Side-chain swaps in a nanobody modelled against SdhE

The target is the bacterial FAD assembly factor SdhE: MESLSTFKKRLLYQSQHRGMREMDFLLGAFGERIQRMPRSELKEFEFLLSFSDQTLYSLFFDEGPLPEGVSKSLVKEVLTFKKM

The starting nanobody, numbered sequentially rather than by an antibody scheme: EVQLLESGGGLVQPGGSLRLSCAASGRTFGIYVMGWFRQAPGKGREFVATIRLSDGSTYYGDSVKGRFTISRDNSKNTAYLQMNSLRAEDTAVYYCAALKLRPSGTLGVRVSIYWGQGTQVTVSS

Computed backbone of the complex, before any changes:
């Protein structure tokens, strides 16, 4: 099992290096929040990051549907930078 | 709608400094994050820095940490990028960007993203 520190570093890197500027901007700006997340929330975030840029772009910027299994409250937190 | 206007680019010697400005105008209510990206010739766009307007919290790309400082003046809807200890590899077009919160029927919120036109920074002896 990955250490919590290593898990946070990996997810931060993945958030900032998707290669699509809109994703890198939004998810990179969310990166400070990752430092305060417990493992269970990090697992939810990891699942969110597993979706394609096309799916996440639609979700975040284009009224796209919430993918099955993705936490609505986590998505709102990513978009607003506030715990809902 | 929202327009972002960059200024402050130019030619500077290695080790020098520049300060970029990005002024937001138009329908600016709801803008909550501003930031900078850069694009060097033949490369993809690279994240540089962001600032959250409500509390001034900042985040930096690894290549610029310790050398660049982002700040804001909320009364002018403006973000600034102070660039110190400039190197040849900092040569790029620097783009300002902003995130704006908007209402949504699906999640209750959504985000719009806006980009400036870019300003050239050239670090050369």
């Amino acid at each position: 099992m990955e250490s919590l520190s290593t898990f946070k570093k990996r997810l931060l890197y993945q958030s900032q290096h998707r290669g699509m500027r809109e994703m890198d901007f939004l998810l990179g700006a969310f990166g400070e929040r990752i430092q305060r997340m417990p493992r269970s929330e990090l697992k939810e975030f990891e699942f969110l990051l597993s979706f394609s840029d096309q799916t996440l772009y639609s979700l975040f910027f284009d009224e796209g549907p919430l993918p099955e299994g993705v936490s609505k409250s986590l998505v709102k937190e990513v978009l607003t930078f506030k715990k809902m | 709608e929202v327009q972002l206007l960059e200024s402050g680019g130019g030619l500077v010697q290695p080790g020098g400094s520049l300060r970029l400005s990005c002024a937001a105008s138009g329908r600016t209510f709801g803008i909550y994050v501003m930031g900078w990206f850069r694009q060097a010739p033949g490369k993809g766009r690279e994240f540089v820095a962001t600032i959250r307007l409500s509390d001034g919290s900042t985040y930096y790309g690894d290549s610029v940490k310790g050398r660049f400082t982002i700040s804001r003046d909320n009364s002018k809807n403006t973000a600034y990028l102070q660039m110190n200890s400039l190197r040849a590899e900092d040569t790029a077009v620097y783009y300002c960007a902003a995130l704006k919160l908007r209402p949504s029927g699906t999640l209750g919120v959504r985000v719009s993203i806006y980009w400036g036109q870019g300003t050239q920074v050239t670090v050369s002896s």

All structures here are generated by a model, and all effects on binding are predicted from those structures rather than measured.

The first round puts valine in place of Ile113, in the binder's CDR3 loop, and is predicted to stabilize the complex. Isoleucine lies against the target's Glu22 and Phe25, whereas valine keeps Glu22 and meets Phe61 instead. The binder's Phe47 also gains contact with target Gln16 and Gly28, so the shorter side chain may let the surfaces settle differently. This variant becomes the template, the best design so far and the basis for further swaps.

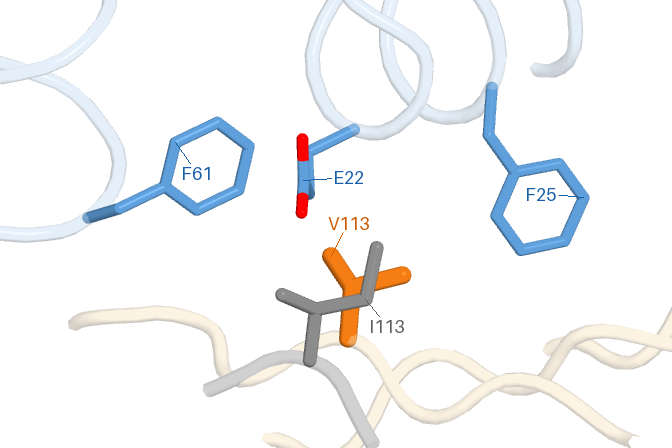
Valine in place of Ile113 near Glu22, Phe25 and Phe61, with the old side chain gray, the new one orange and target residues blue. Throughout, dashed lines are the polar contacts of just the one model drawn; some don't hold up in repeat predictions, and the text doesn't count them.

Lysine in place of Ala98, also in CDR3, leaves predicted binding essentially unchanged. Either residue only grazes the target's Phe25, which suggests that this side chain contributes little. A salt bridge appears between binder Arg45 and target Asp24 without evident benefit, and the template stays.

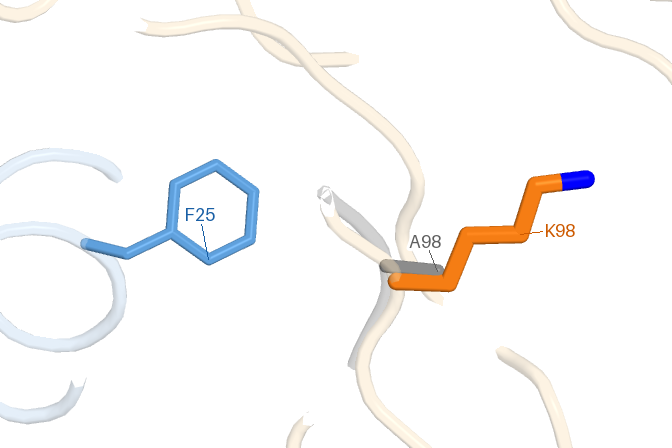
Lysine in place of Ala98, beside target Phe25.

With histidine in place of Tyr59 in CDR2 and glutamine in place of Leu107 in CDR3, the nanobody is predicted to bind more weakly. Histidine hydrogen-bonds to target Gln16 and keeps Gly31, but loses tyrosine's contacts with Leu12 and Glu32. Glutamine exchanges packing against the target's Lys72 for a hydrogen bond to the Gly64 backbone. Both trade surface contact for polar bonds, though this round cannot separate their effects, and neither is kept.

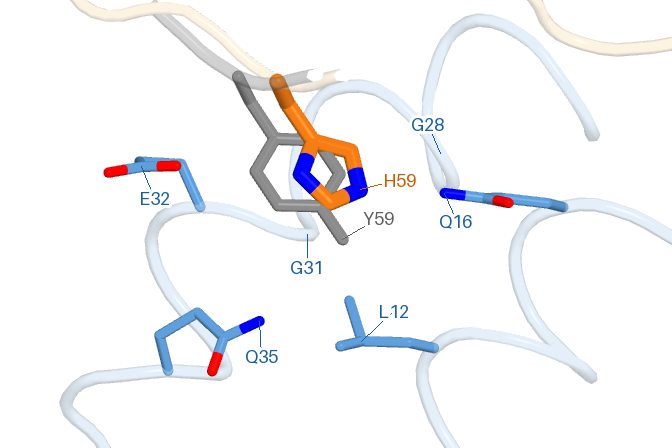
Histidine in place of Tyr59, with target Leu12, Gln16, Gly31 and Glu32.

Glycine in place of Tyr32, in CDR1, is predicted to destabilize the complex. Tyrosine rests on the target's Leu79 and Thr80 and hydrogen-bonds to the Leu79 backbone, while glycine merely brushes Phe81. The binder's Leu99 and Leu101 gain contact with Phe81, but apparently cannot make up for the missing ring. Tyrosine stays in the template.

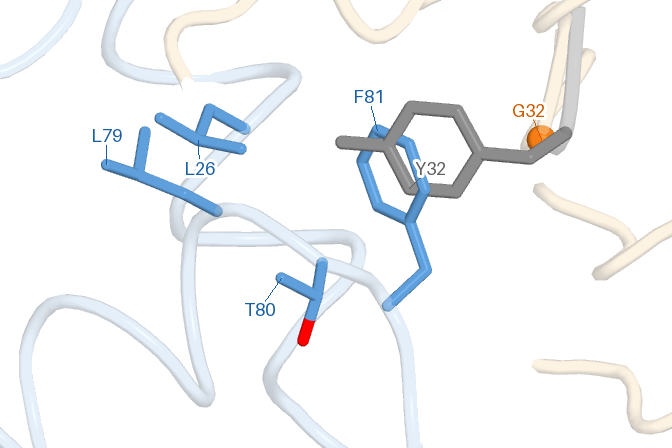
Glycine in place of Tyr32, near target Leu79, Thr80 and Phe81.

The next round places phenylalanine at Arg52 in CDR2, and weaker binding is predicted. Arginine both lies against the target's Phe81 and hydrogen-bonds to its backbone. Phenylalanine retains only the packing, and binder Phe47 loses target Gly28. A rigid, nonpolar ring may sit poorly beside an exposed backbone group, and the swap is dropped.

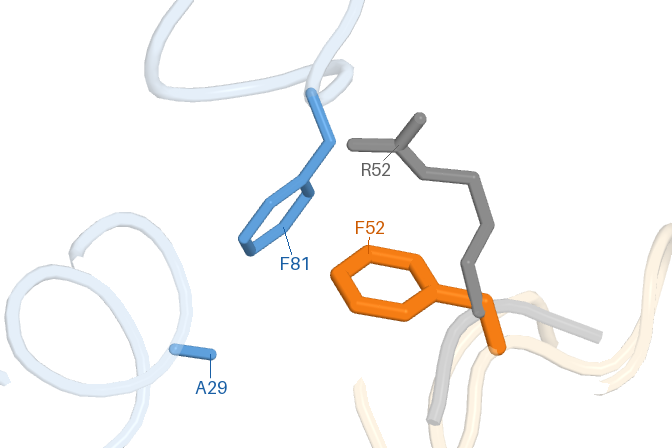
Phenylalanine in place of Arg52, with target Ala29 and Phe81.

Predicted binding also weakens with proline in place of Leu99 in CDR3. Leucine covers the target's Phe25 and Leu26; proline keeps Phe25 and touches Phe81, but no longer reaches Leu26. The binder's Phe47 and Thr50 lose contacts too, suggesting that proline's constrained backbone shifts the wider interface. Leucine is retained.

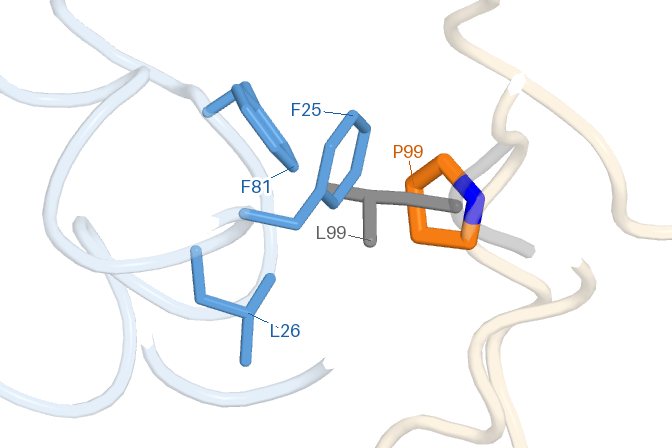
Proline in place of Leu99, among target Phe25, Leu26 and Phe81.

Serine in place of Val33, in CDR1, is predicted to destabilize the complex. Valine presses against the target's Phe81, whereas serine makes only glancing contact with Phe25, and the hydrogen bond from binder Arg52 to Phe81 disappears. A small hydroxyl-bearing side chain is probably a poor partner for these aromatic rings, and the template is unchanged.

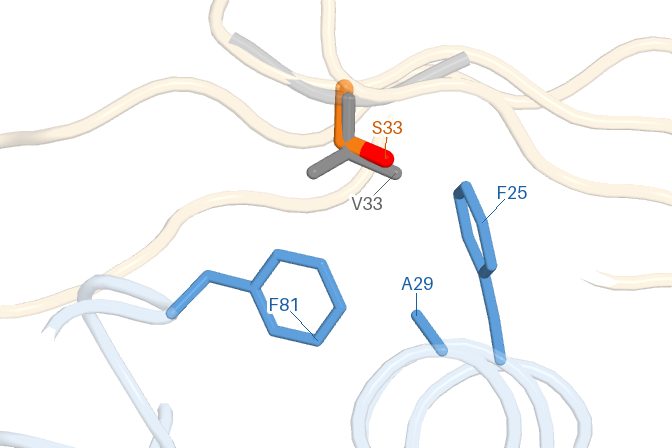
Serine in place of Val33, near target Phe25, Ala29 and Phe81.

Tryptophan in place of Thr106, in CDR3, makes no appreciable difference to predicted stability. Threonine skims the target's Glu63, Gly64 and Lys72, while tryptophan hydrogen-bonds to the Glu63 backbone and lies against Leu66 and Lys72. The contacts do not explain why this larger footprint brings no gain. Threonine stays.

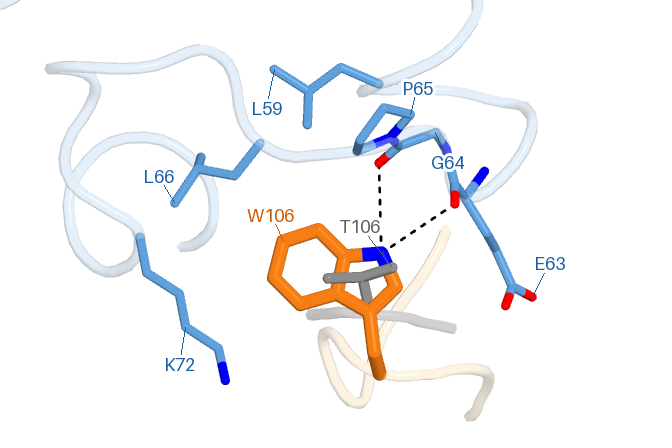
Tryptophan in place of Thr106, with target Glu63, Gly64, Leu66 and Lys72.

A round combining phenylalanine in place of Tyr32 in CDR1 with serine in place of Leu101 in CDR3 is predicted to tighten binding. Phenylalanine gives up the hydrogen bond to target Leu79 and rests on Thr80 and Phe81. Serine makes no persistent contact where leucine touched Thr80, and binder Leu99 now reaches Phe81. Nonpolar packing around Phe81 may be improved, but neither swap can be credited alone. Both enter the template.

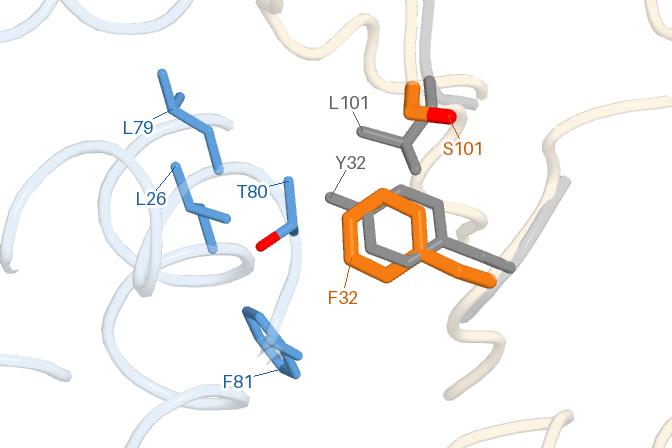
Phenylalanine in place of Tyr32 and serine in place of Leu101, near target Leu79, Thr80 and Phe81.

Restoring isoleucine in place of Val113 in CDR3 is predicted to destabilize the complex. Isoleucine keeps the target's Glu22 and Phe61 and adds Phe25, but the hydrogen bond between binder Arg45 and the backbone of target Gly19 is lost. Valine, which stays, has now been preferred in two backgrounds, suggesting that even one extra carbon disturbs the fit.

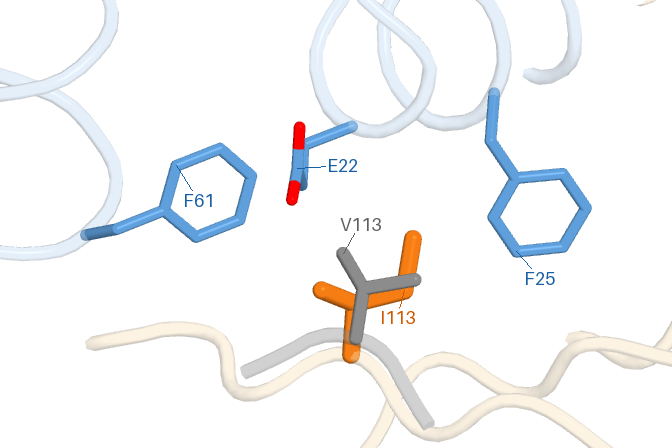
Isoleucine in place of Val113, with target Glu22, Phe25 and Phe61.

With tryptophan in place of Val109, again in CDR3, the nanobody is predicted to bind more weakly. Both side chains lie against the target's Leu79 and Thr80, so the much larger ring finds no new partner. Its bulk may be awkward on this helix, although the contacts show no clear cause. The template keeps valine.

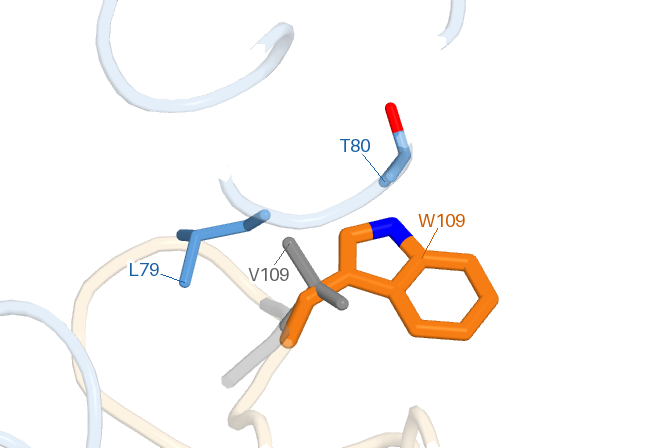
Tryptophan in place of Val109, against target Leu79 and Thr80.

Glycine in place of Thr50 in CDR2, together with histidine in place of Arg110 in CDR3, lowers the predicted stability of the complex. Threonine's packing against target Phe25 and Ala29 dwindles to a faint touch on Phe25. Histidine still meets the target's Glu63 but, being mostly uncharged, does not reproduce arginine's salt bridge. Either loss could be responsible, and both swaps are discarded.

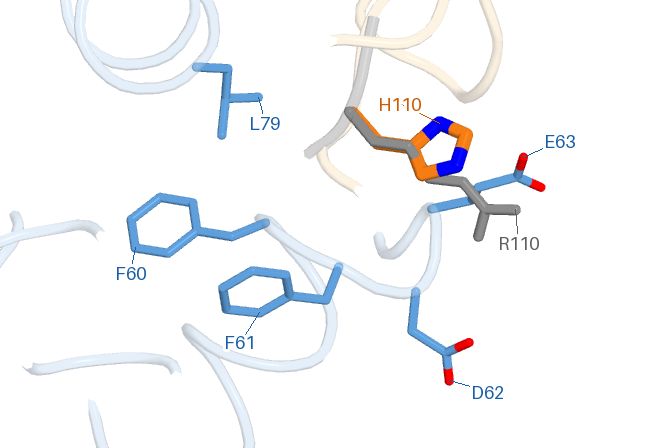
Histidine in place of Arg110, beside the target segment from Phe60 to Glu63.

Glutamine in place of Phe32, in CDR1, is predicted to weaken binding. The ring's contacts with target Thr80 and Phe81 give way to a slight touch on Thr80, and binder Val111 loses its backbone hydrogen bond to target Phe60. New polar contacts elsewhere do not compensate. Taken with the glycine result, this points to a need for an aromatic ring, and phenylalanine remains.

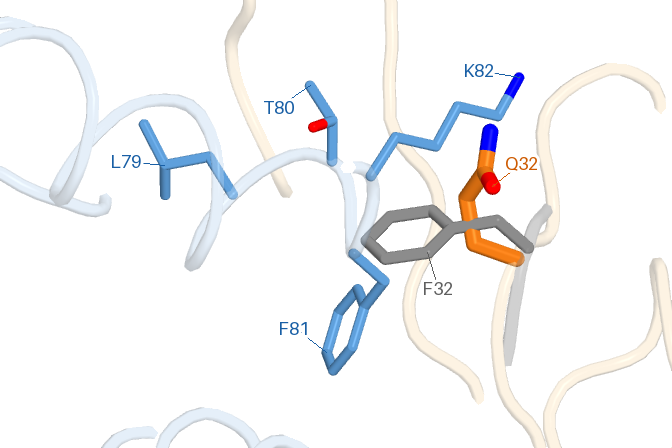
Glutamine in place of Phe32, near target Thr80 and Phe81.

Asparagine in place of Leu107, in CDR3, is likewise predicted to destabilize the complex. Leucine lies against the target's Lys72 and Val75, whereas asparagine makes only a backbone hydrogen bond with Lys76. Valine and the hydrocarbon stem of lysine offer a nonpolar surface that probably suits leucine better than an amide, as the earlier glutamine result also allows. The swap is not kept.

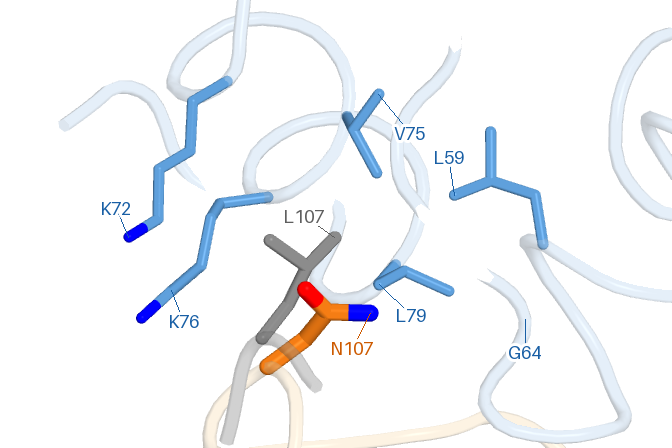
Asparagine in place of Leu107, with target Lys72, Val75 and Lys76.

With alanine in place of Val33 in CDR1 and proline in place of Ala98 in CDR3, binding is predicted to be far weaker. The variant cannot be placed reliably on the target, so its contacts are unknown. Alanine may forfeit valine's hold on target Phe25 and Phe81, and proline may distort the base of CDR3, but their shares cannot be separated. The template stands.

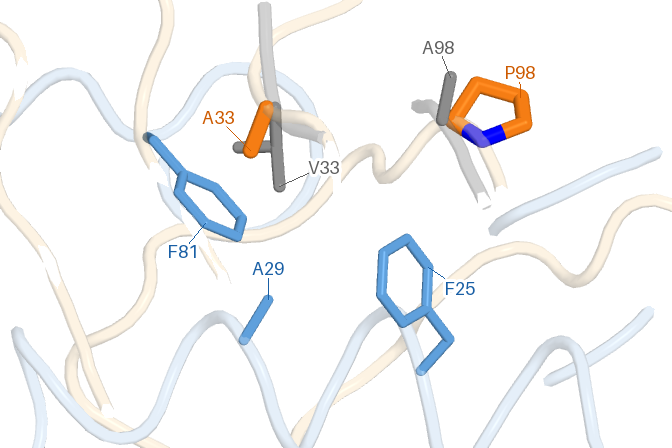
Alanine in place of Val33 and proline in place of Ala98, laid onto the template's pose near target Phe25 and Phe81.

Arginine in place of Thr106, in CDR3, is predicted to destabilize the complex. It preserves threonine's hydrogen bond to the backbone of target Glu63 and lies along that residue, but forms no salt bridge. Farther away, binder Arg45 loses its bond to target Gly19 and approaches the like-charged Arg21. Since bulky tryptophan was tolerated, this rearrangement is a likelier cause than size. Threonine is retained.

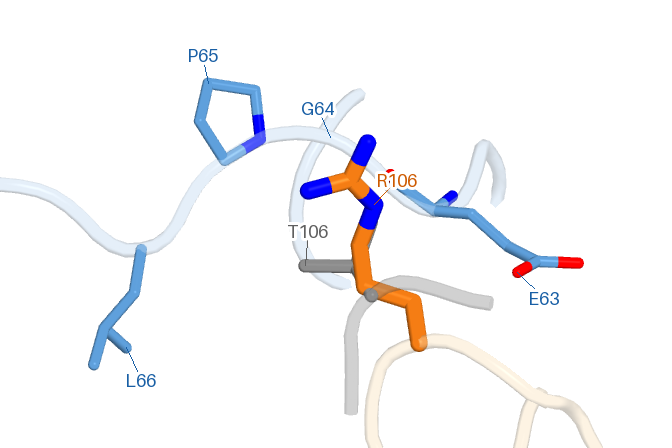
Arginine in place of Thr106, beside target Glu63, Gly64, Pro65 and Leu66.

Weaker binding is predicted for aspartate in place of Tyr59 in CDR2. The hydrogen bond to target Gln16 survives, but tyrosine's packing along Gly31, Glu32 and Gln35 is gone. Aspartate is probably too short to cover this helix, and its negative charge may be unwelcome near the target's Glu32. The template keeps tyrosine.

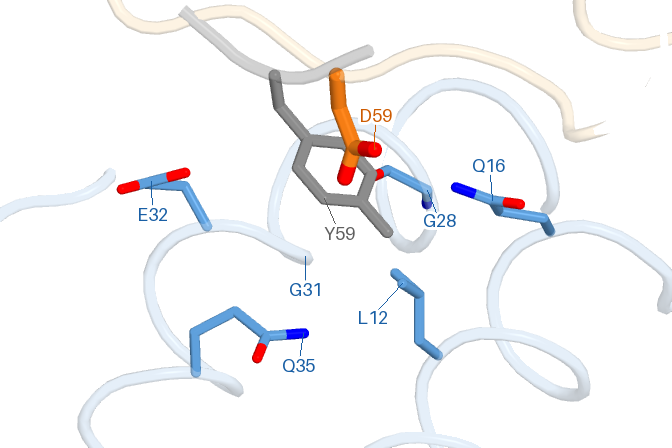
Aspartate in place of Tyr59, with target Gln16, Gly31, Glu32 and Gln35.

Asparagine in place of Arg52, in CDR2, is predicted to stabilize the complex. It gives up arginine's hydrogen bond to the backbone of target Phe81 and only brushes Glu32 and Phe81, so the contacts do not account for the gain. A compact polar residue may simply be easier to accommodate than arginine or phenylalanine, in which case the lost bond need not explain phenylalanine's result. This variant becomes the template.

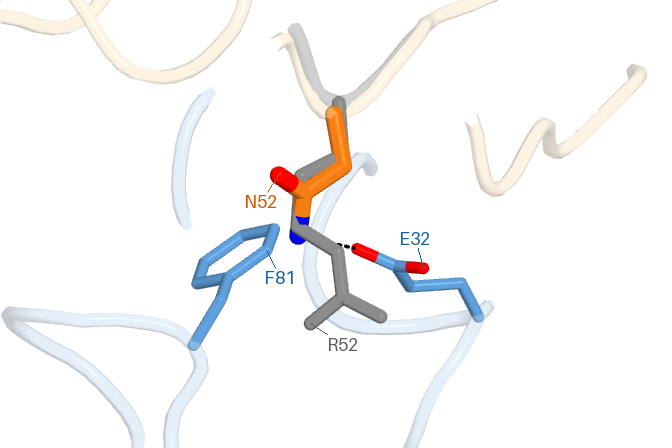
Asparagine in place of Arg52, near target Glu32 and Phe81.

Histidine in place of Tyr59 in CDR2, this time alone, yields a nanobody predicted to bind more weakly. Histidine keeps the target's Gly31 and Glu32, adds Leu12 and hydrogen-bonds to Gln16, but loses Gln35. The binder's Arg45, Leu99 and Leu107 each lose a contact as well. Tyrosine's longer ring system seems to seat the nanobody better, and it stays.

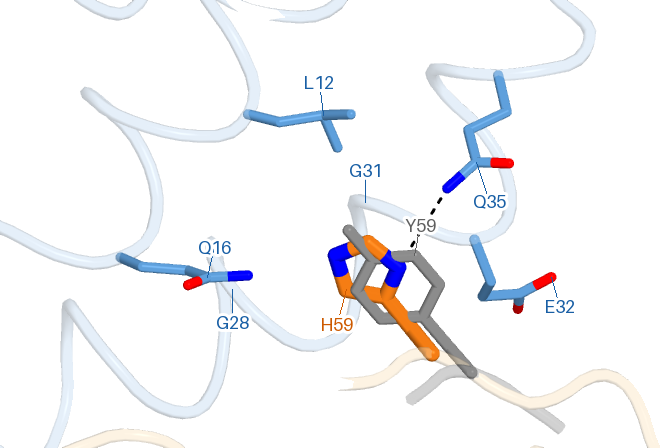
Histidine in place of Tyr59, with target Leu12, Gln16, Gly31, Glu32 and Gln35.

The best design overall carries Phe32, Asn52, Ser101 and Val113. Its interface is modelled with confidence, and it is predicted to bind far more tightly than the starting nanobody.

Its sequence is: EVQLLESGGGLVQPGGSLRLSCAASGRTFGIFVMGWFRQAPGKGREFVATINLSDGSTYYGDSVKGRFTISRDNSKNTAYLQMNSLRAEDTAVYYCAALKSRPSGTLGVRVSVYWGQGTQVTVSS

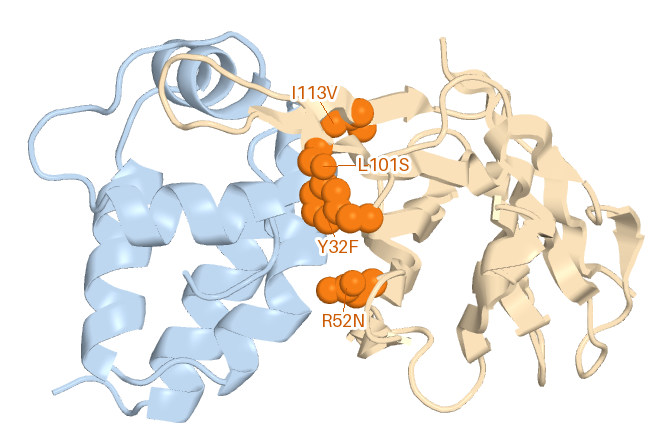
The final complex, with the target pale blue, the binder pale orange and side chains that differ from the start as orange spheres.

The predictions favor a binder that covers the target's Phe25, Leu26 and Leu79 to Phe81 with well-fitted nonpolar side chains: an aromatic ring at binder position 32, valine at 33 and 109, and leucine at 99. They also favor valine over isoleucine at 113, against target Glu22 and Phe61, leucine at 107, against Lys72 and Val75, and tyrosine at 59, along the helix bearing Gly31 and Gln35. Position 52 does best with small, polar asparagine.

Around this core, the binder's Arg45 pairs with target Asp24, Arg110 pairs with Glu63, and Val111 bonds backbone to backbone with Phe60, while Phe47, Thr50 and Trp115 add packing. These features are present in the model but were not tested singly. The predictions argue against small or polar replacements at 32, 33, 59 and 107, proline at 99, arginine at 106, and added bulk at 109 or 113. Against this target, an extra hydrogen bond or contact is not by itself a sign of tighter predicted binding.